A phenylalanine on a loop, with acidic side chains close by, marks this site on a DUF4443 domain-containing protein from Thermococci. The binder is a helical minibinder of 86 residues. All structures and binding effects described here are computed, not measured.

Target sequence: MGWKRGAYPEFTLEDAVATLFLLKTPRGRKQISEELDLGEGSVRTLLKKLSKMGLIESKQKGHYLNEKGLKVLSEITTLFSEPVEVEKVENMPTYALLVKNPPQFKSIELRDEAIRYFARGAMILVCRNGEIVFPEDGRSLKETLPKLAEDLKKLNPEEGDLIVVTWAEDKADAIKSAIHVALTLKKSELPKEILEVGE

Starting binder sequence: MTEAERRHETKELIRQARPLLNKEERRIFRAVVYGYLKNLGKDDEAMEGLAEALRRIINGEVEDKAAFLREVLEAFAALYERRLRQ

Predicted starting complex, target first:
């Protein structure tokens, strides 16, 4: 309650990026609020900033990305893919995305980042020789979690892609923690329009 | 303690505390944790204060976790405003 007066931002960069993905189709403020577990007032502020940056328009069906917004999202997707729901881990909402051309990373540091952004847990995997493997030892995911390994193929991973899998009690936390891991790796390459919104 | 060691300790405390929270408590918890990490993450005293708050939750020392987390959030806001004046 008292934390809204500038000490705590109304939304994060992860909220903004997640919203761009949602607005590929028209959405109302309430739909965004429910999907991201973000108060409607905060969503209104976020949508105002996206509109100010010229990324969205509004019609009777709701808010949606305009041509510039679609271009910005296209630039983002050259860096990492939209989080998609995959086979549950620990019987929790579970989401995965691909990170393209990942820089050098340590899996434990990326898992820590996911947890700091409220994931219950995370897996860091790579696509290597047509298989989804743990980068630490090259062990194939299908040996441990064959259903998840099969489901991750729907992301169409390519050689060298990093695959980020996150799960949490709250769907919004699973989605946003995956984005947070991607941003840990790619923030310096983000289009400035979306960086400015998340400031 | 180095910044890297503190970040790792904080991750462990978040991981241990989060399963003890209901949905309302998690919402306040996110505000607390994000506020401290984003705005006071390099302030050693502030981060030790966050760590101590999380340990109290983990150790079962807090009866009303929502009220406690709101108090921690207010403490964050006051400390952050003090830093802005400097």
């Amino acid at each position: 309650m008292g934390w809204k007066r500038g000490a705590y931002p109304e939304f994060t960069l992860e909220d903004a990026v997640a919203t761009l993905f949602l607005l590929k189709t028209p959405r109302g403020r309430k739909q965004i609020s429910e999907e991201l577990d973000l108060g409607e007032g905060s969503v209104r502020t976020l949508l105002k900033k996206l509109s100010k940056m010229g990324l969205i328009e509004s019609k009777q069906k709701g808010h949606y990305l305009n041509e510039k917004g679609l271009k910005v999202l296209s630039e983002i997707t050259t860096l990492f893919s939209e989080p998609v729901e995959v086979e549950k881990v620990e019987n929790m909402p579970t989401y995965a995305l691909l990170v393209k051309n990942p820089p050098q990373f340590k899996s434990i540091e990326l898992r820590d980042e996911a947890i700091r952004y409220f994931a219950r847990g995370a897996m860091i995997l790579v696509c290597r020789n047509g298989e989804i493997v743990f980068p630490e030892d090259g062990r194939s995911l299908k040996e441990t979690l064959p259903k998840l390994a099969e489901d991750l193929k729907k992301l169409n991973p390519e050689e060298g892609d990093l695959i980020v899998v996150t799960w949490a009690e709250d769907k919004a936390d699973a989605i946003k923690s995956a984005i947070h891991v991607a941003l840990t790796l790619k923030k310096s390459e983000l289009p400035k329009e979306i960086l400015e919104v998340g400031e | 303690m180095t910044e890297a060691e503190r970040r790792h300790e904080t991750k462990e405390l978040i991981r241990q505390a989060r399963p003890l929270l209901n949905k309302e408590e998690r919402r306040i918890f996110r505000a607390v944790v994000y506020g401290y990490l984003k705005n006071l993450g390099k302030d050693d005293e502030a981060m030790e204060g966050l760590a101590e708050a999380l340990r109290r939750i983990i150790n079962g020392e807090v009866e009303d976790k929502a009220a406690f987390l709101r108090e921690v959030l207010e403490a964050f806001a006051a400390l952050y405003e003090r830093r802005l004046r400097q």

That phenylalanine is target F118. At the start, binder helix 1 lies along target D112, I115 and R116, helix 2 runs past target D37 and F118, and helix 4 meets the target's N-terminal loop. Each mutant is made from the best design so far, and all replacements are in the binder.

The first mutant carries F76->L in helix 4, where the phenylalanine rests on target A7. The replacement is expected to leave the complex about as strong as before, so the starting design stays. L76 has no lasting contact with the target, which suggests that the ring's contact adds little.

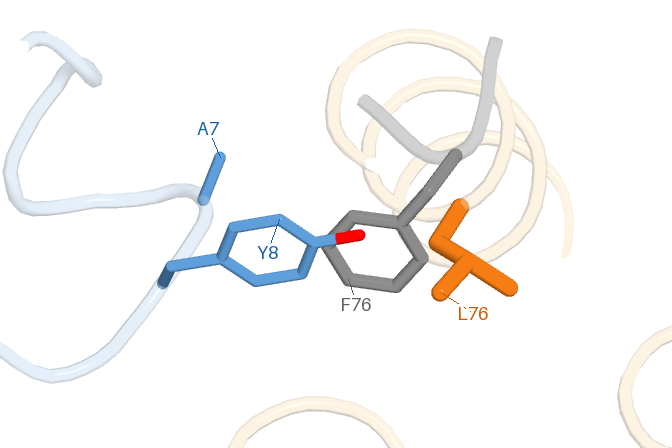
F76->L beside target A7 and Y8, with the old side chain in gray, the new one in orange and target residues in blue. Here and below, any dashes link polar atoms that lie close in one sampled model; the description keeps to bonds found in a majority of the models.

K11->W changes a helix 1 lysine that lies against target D112, I115 and R116 and forms a salt bridge with D112. The prediction is far weaker binding than for the best design so far. The mutant cannot be placed on the target with confidence, so its contacts are unknown. A rigid indole is probably too bulky to sit so close to the target helix.

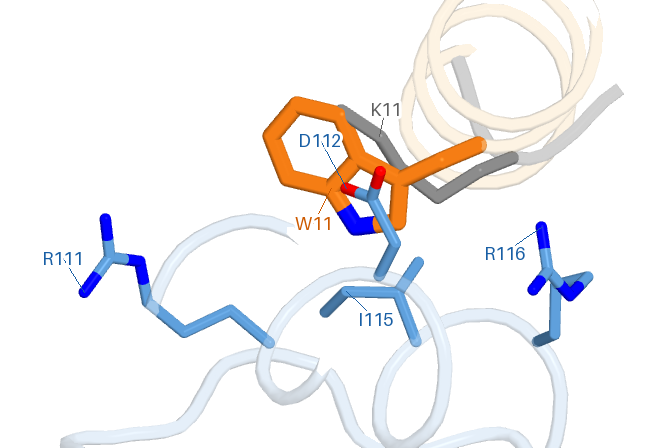
K11->W with target R111, D112, I115 and R116.

In helix 2, K23->L replaces a lysine that only grazes target D170. Judged against the best design so far, the modelled hold is neither clearly firmer nor looser, and the lysine stays. L23 settles against target D37 as the binder shifts, while binder R7 loses its salt bridge to target E113. The gains and losses may cancel.

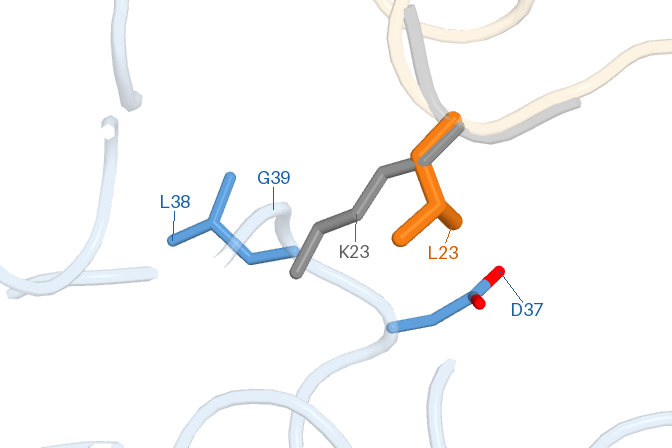
K23->L near target D37, L38 and G39, with the old binder laid onto the new pose.

R30->T removes a helix 2 arginine that leans on target F118 and forms salt bridges with target D37, D170 and D173. With this replacement, predicted affinity falls steeply, and no reliable binding pose emerges. Threonine is short and neutral, so it likely neither reaches the acidic cluster nor offsets its charge. R30 is kept.

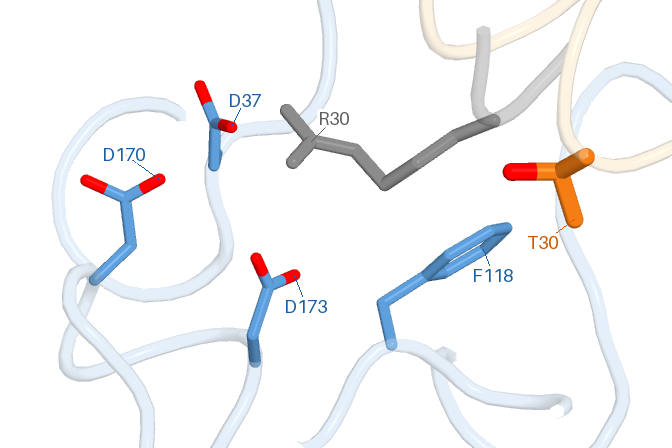
R30->T with target D37, F118, D170 and D173.

The next mutant combines H8->R and P19->A in helix 1 with L73->G and Y80->H in helix 4. H8 hydrogen bonds to target D112, while P19, L73 and Y80 touch target R120, W3 and A7 respectively. Computed binding strength is far lower than for the best design so far, and the set is dropped. Its placement on the target is uncertain. Glycine could destabilize helix 4 and remove its packing against target W3, but no single replacement can be blamed.

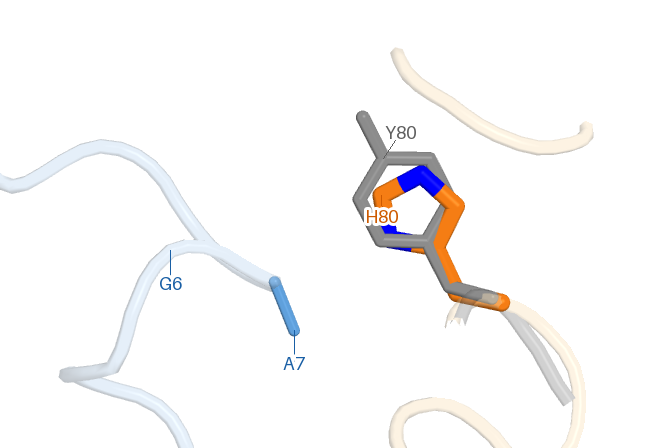
Y80->H near target G6 and A7, with the mutant laid onto the earlier design's pose.

R18->Y alters a helix 1 arginine that sits on target F118 and pairs with the charges of target E169, D170 and D173. With tyrosine present, the binder's hold is predicted to tighten greatly, and this becomes the best design so far. Y18 lies against target F118 and D173 and hydrogen bonds to the latter, while binder R26 picks up target E169. A ring probably suits the phenylalanine better than a flexible chain does, and the hydroxyl still gives the acid a partner.

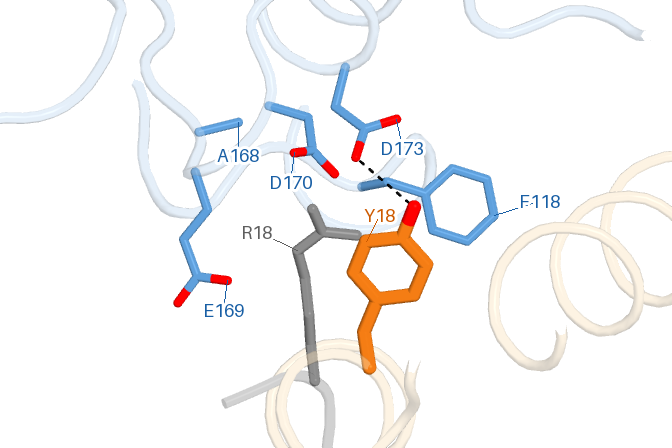
R18->Y among target F118, A168, E169, D170 and D173.

In the Y18 design, R30->Q replaces an arginine that touches target F118, binds both the side chain and backbone of target D37, and sits near the like charge of target K176. The replacement is expected to weaken the complex and is not kept. Q30 still touches target F118 and hydrogen bonds to target D173, but the links to D37 are gone. As with threonine, the result suggests that this position needs reach and positive charge.

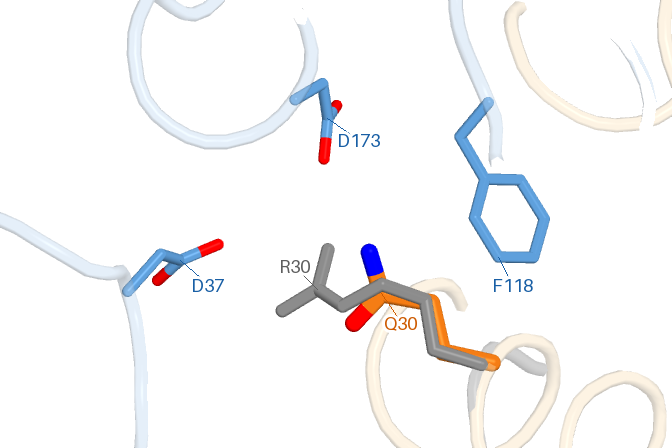
R30->Q with target D37, F118 and D173.

A31->R lengthens a helix 2 side chain that just brushes target Y8. The computed result is improved binding, making this mutant the best design so far. R31 lies along target Y8 and hydrogen bonds to the backbone of target P9, though binder N39 loses its bonds to the same loop. The added reach may explain the gain, perhaps helped by a restored salt bridge between binder R7 and target E113.

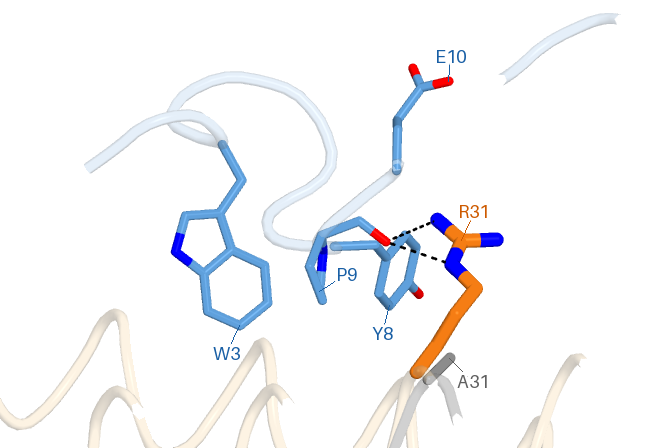
A31->R with target W3, Y8, P9 and E10.

R7->D, H8->N, R26->K and R30->K are made together. In helix 1, R7 pairs with target E113 and contacts target R116, while H8 hardly reaches the target. In helix 2, R26 pairs with target E169 and D170, and R30 with target D37 and D173. Against the best design so far, the modelled hold is far looser, and the set is dropped.

D7 only skims target R116, and N8 has no stable partner. The lysines keep most of the salt bridges, but K26 loses target E169 and K30 loses a hydrogen bond to the backbone of target D37. Both the charge reversal and the loss of arginine's broad hydrogen-bonding tip may contribute.

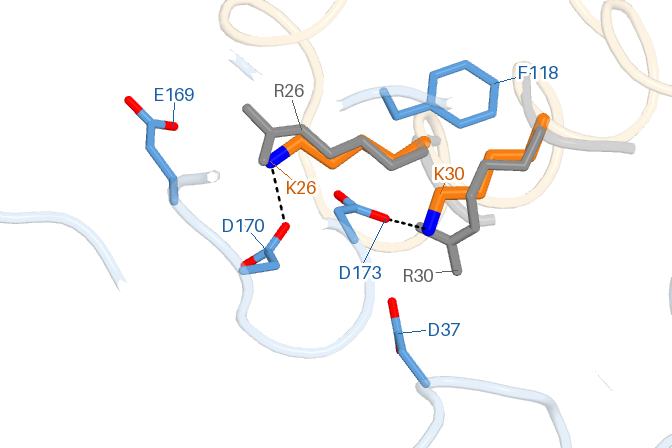
R30->K and R26->K with target D37, F118, E169, D170 and D173.

E74->N changes a helix 4 glutamate in marginal contact with target Y8. With this replacement, predicted affinity falls, so E74 stays. N74 makes no persistent target contact. Elsewhere, binder R30 loses target D173 and binder R31 loses its bond to target P9. The contacts at position 74 do not explain the result, which may be indirect.

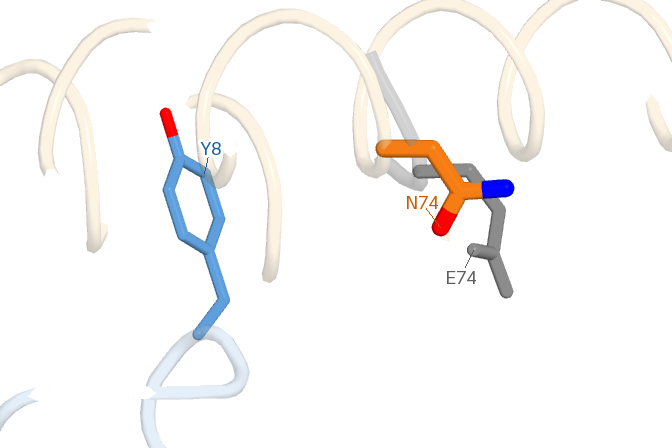
E74->N beside target Y8.

Another mutant joins K11->A, R31->A, Y34->L and F76->M. Beforehand, K11 meets target D112, I115 and R116, R31 meets target Y8 and P9, Y34 rests on target P9, T12 and Y117, and F76 grazes target A7. Predicted binding strength is higher than for the best design so far, and the whole set is carried forward, including the return to alanine at 31.

A11 keeps the lysine's neighbors without its salt bridge, and A31 still touches target Y8. L34 sits against target Y117 and F118, and M76 against target A7 and Y8. Closer nonpolar packing may outweigh the lost polar bonds, but the credit cannot be assigned to any one replacement.

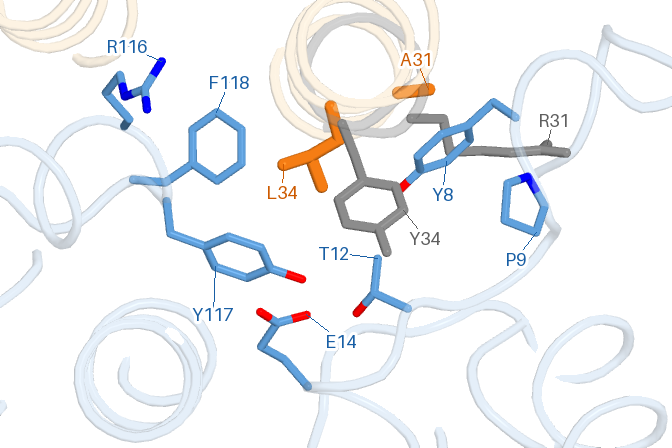
Y34->L and R31->A with target Y8, P9, T12, Y117 and F118.

A11->T, Y18->W, V33->L and N39->D also come as a group. A11 faces target D112, I115 and R116, and Y18 and V33 touch target F118. Y18 hydrogen bonds to target D173, and N39 to the backbone of target A7. With these replacements present, the hold is predicted to loosen, and none is kept.

The binder shifts. T11 hydrogen bonds to target R116, and W18 and L33 stay on target F118, but W18 lacks the bond to target D173 and D39 merely brushes target W3. The lost hydrogen bonds and added bulk are plausible causes that this mutant cannot separate.

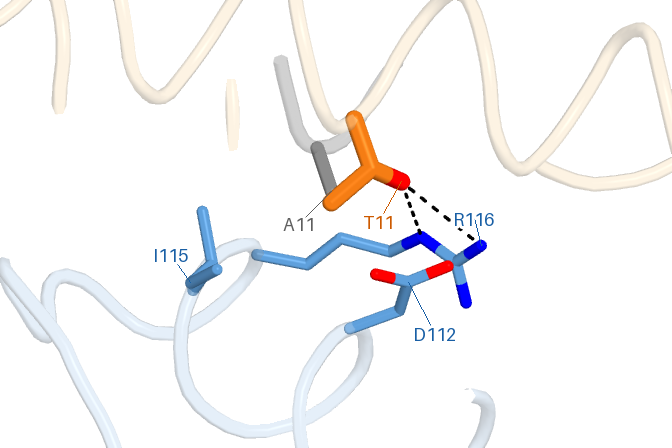
A11->T with target D112, I115 and R116.

G35->I adds a side chain in helix 2, where glycine scarcely meets target Y8. The replacement is expected to leave the strength of the complex about unchanged, so G35 stays. I35 reaches target A7 and the binder moves, gaining a salt bridge from binder K38 to target E14 but losing the contact of binder I14 with target F118. The extra bulk seems to trade one set of contacts for another.

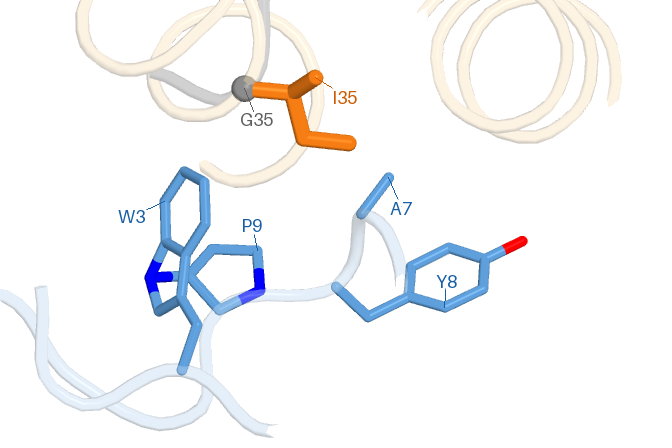
G35->I with target W3, A7, Y8 and P9.

R26->F, R27->W and A31->L in helix 2 are combined with A77->V in helix 4. R26 forms salt bridges with target E169 and D170, and R27 with target D37. A31 touches target Y8, and A77 lightly meets target K4 and A7. The prediction is much weaker binding than for the best design so far, and the set is dropped.

Each new side chain finds a target partner: F26 on F118, W27 on D37, L31 on Y8, and V77 on W3 and A7. However, the salt bridges from positions 26 and 27 vanish, as does the hydrogen bond from binder Y18 to target D173. Nonpolar contact is probably a poor substitute for charge pairing here, though no replacement is tested alone.

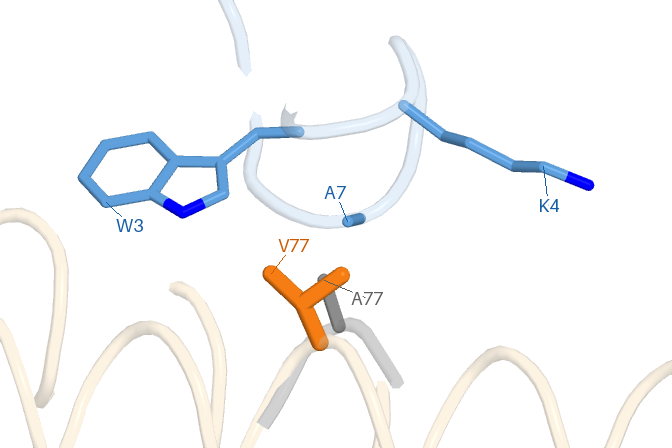
A77->V with target W3, K4 and A7.

R15->V shortens a helix 1 arginine that rests on target I115, close to the positive charge of target R120. Judged against the best design so far, the modelled hold is about as firm, and R15 stays. V15 touches both target residues. Removing the like charge brings no clear benefit, so any repulsion there is probably mild.

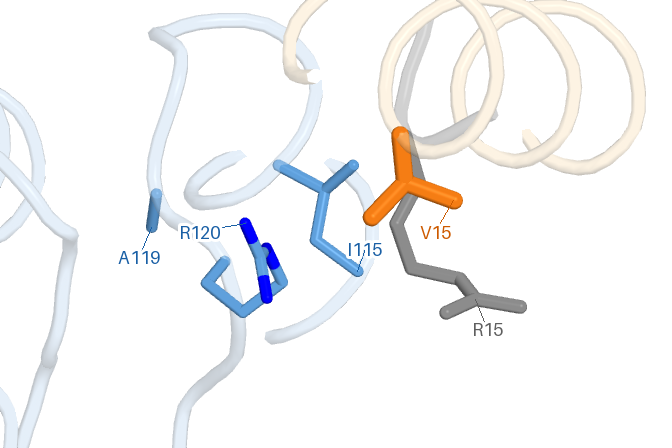
R15->V with target I115, A119 and R120.

The best design overall carries K11->A, R18->Y, Y34->L and F76->M. It is predicted to bind far better than the start, and its interface is modelled with confidence.

Final binder sequence: MTEAERRHETAELIRQAYPLLNKEERRIFRAVVLGYLKNLGKDDEAMEGLAEALRRIINGEVEDKAAFLREVLEAMAALYERRLRQ

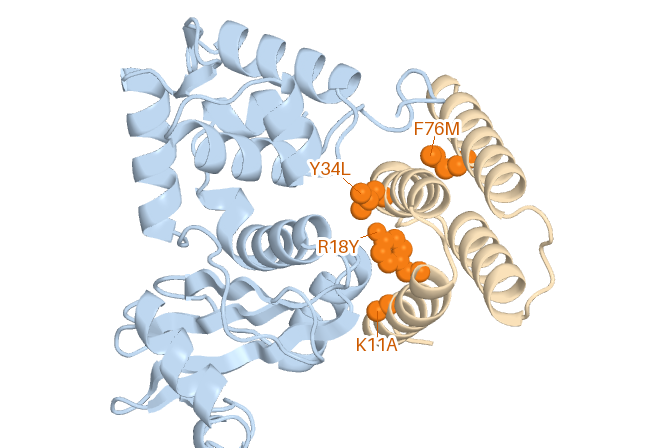
The whole final complex, with the target in pale blue, the binder in pale orange and side chains that differ from the start as orange spheres.

The predictions favor a binder that surrounds target F118 with nonpolar side chains, here I14, F29, V33 and L34, plus a tyrosine at 18 that also hydrogen bonds to target D173. They favor long, positive side chains facing target D37, E169 and D170. The case is clearest for arginine at binder position 30, while support for R26 and R27 comes only from grouped replacements. Grouped results are also consistent with a small residue at binder position 11, arginine at 7 beside target E113, and methionine at 76 against target A7 and Y8. Binder position 31 meets target Y8 with either alanine or arginine, and arginine ranks higher when compared alone.

The predictions argue against tryptophan at binder position 11, shorter neutral residues at 30, asparagine at 74 and, less certainly, trading the helix 2 salt bridges for aromatic bulk. Binder positions 15, 23 and 35 accept the nonpolar residues tried, with no clear predicted gain.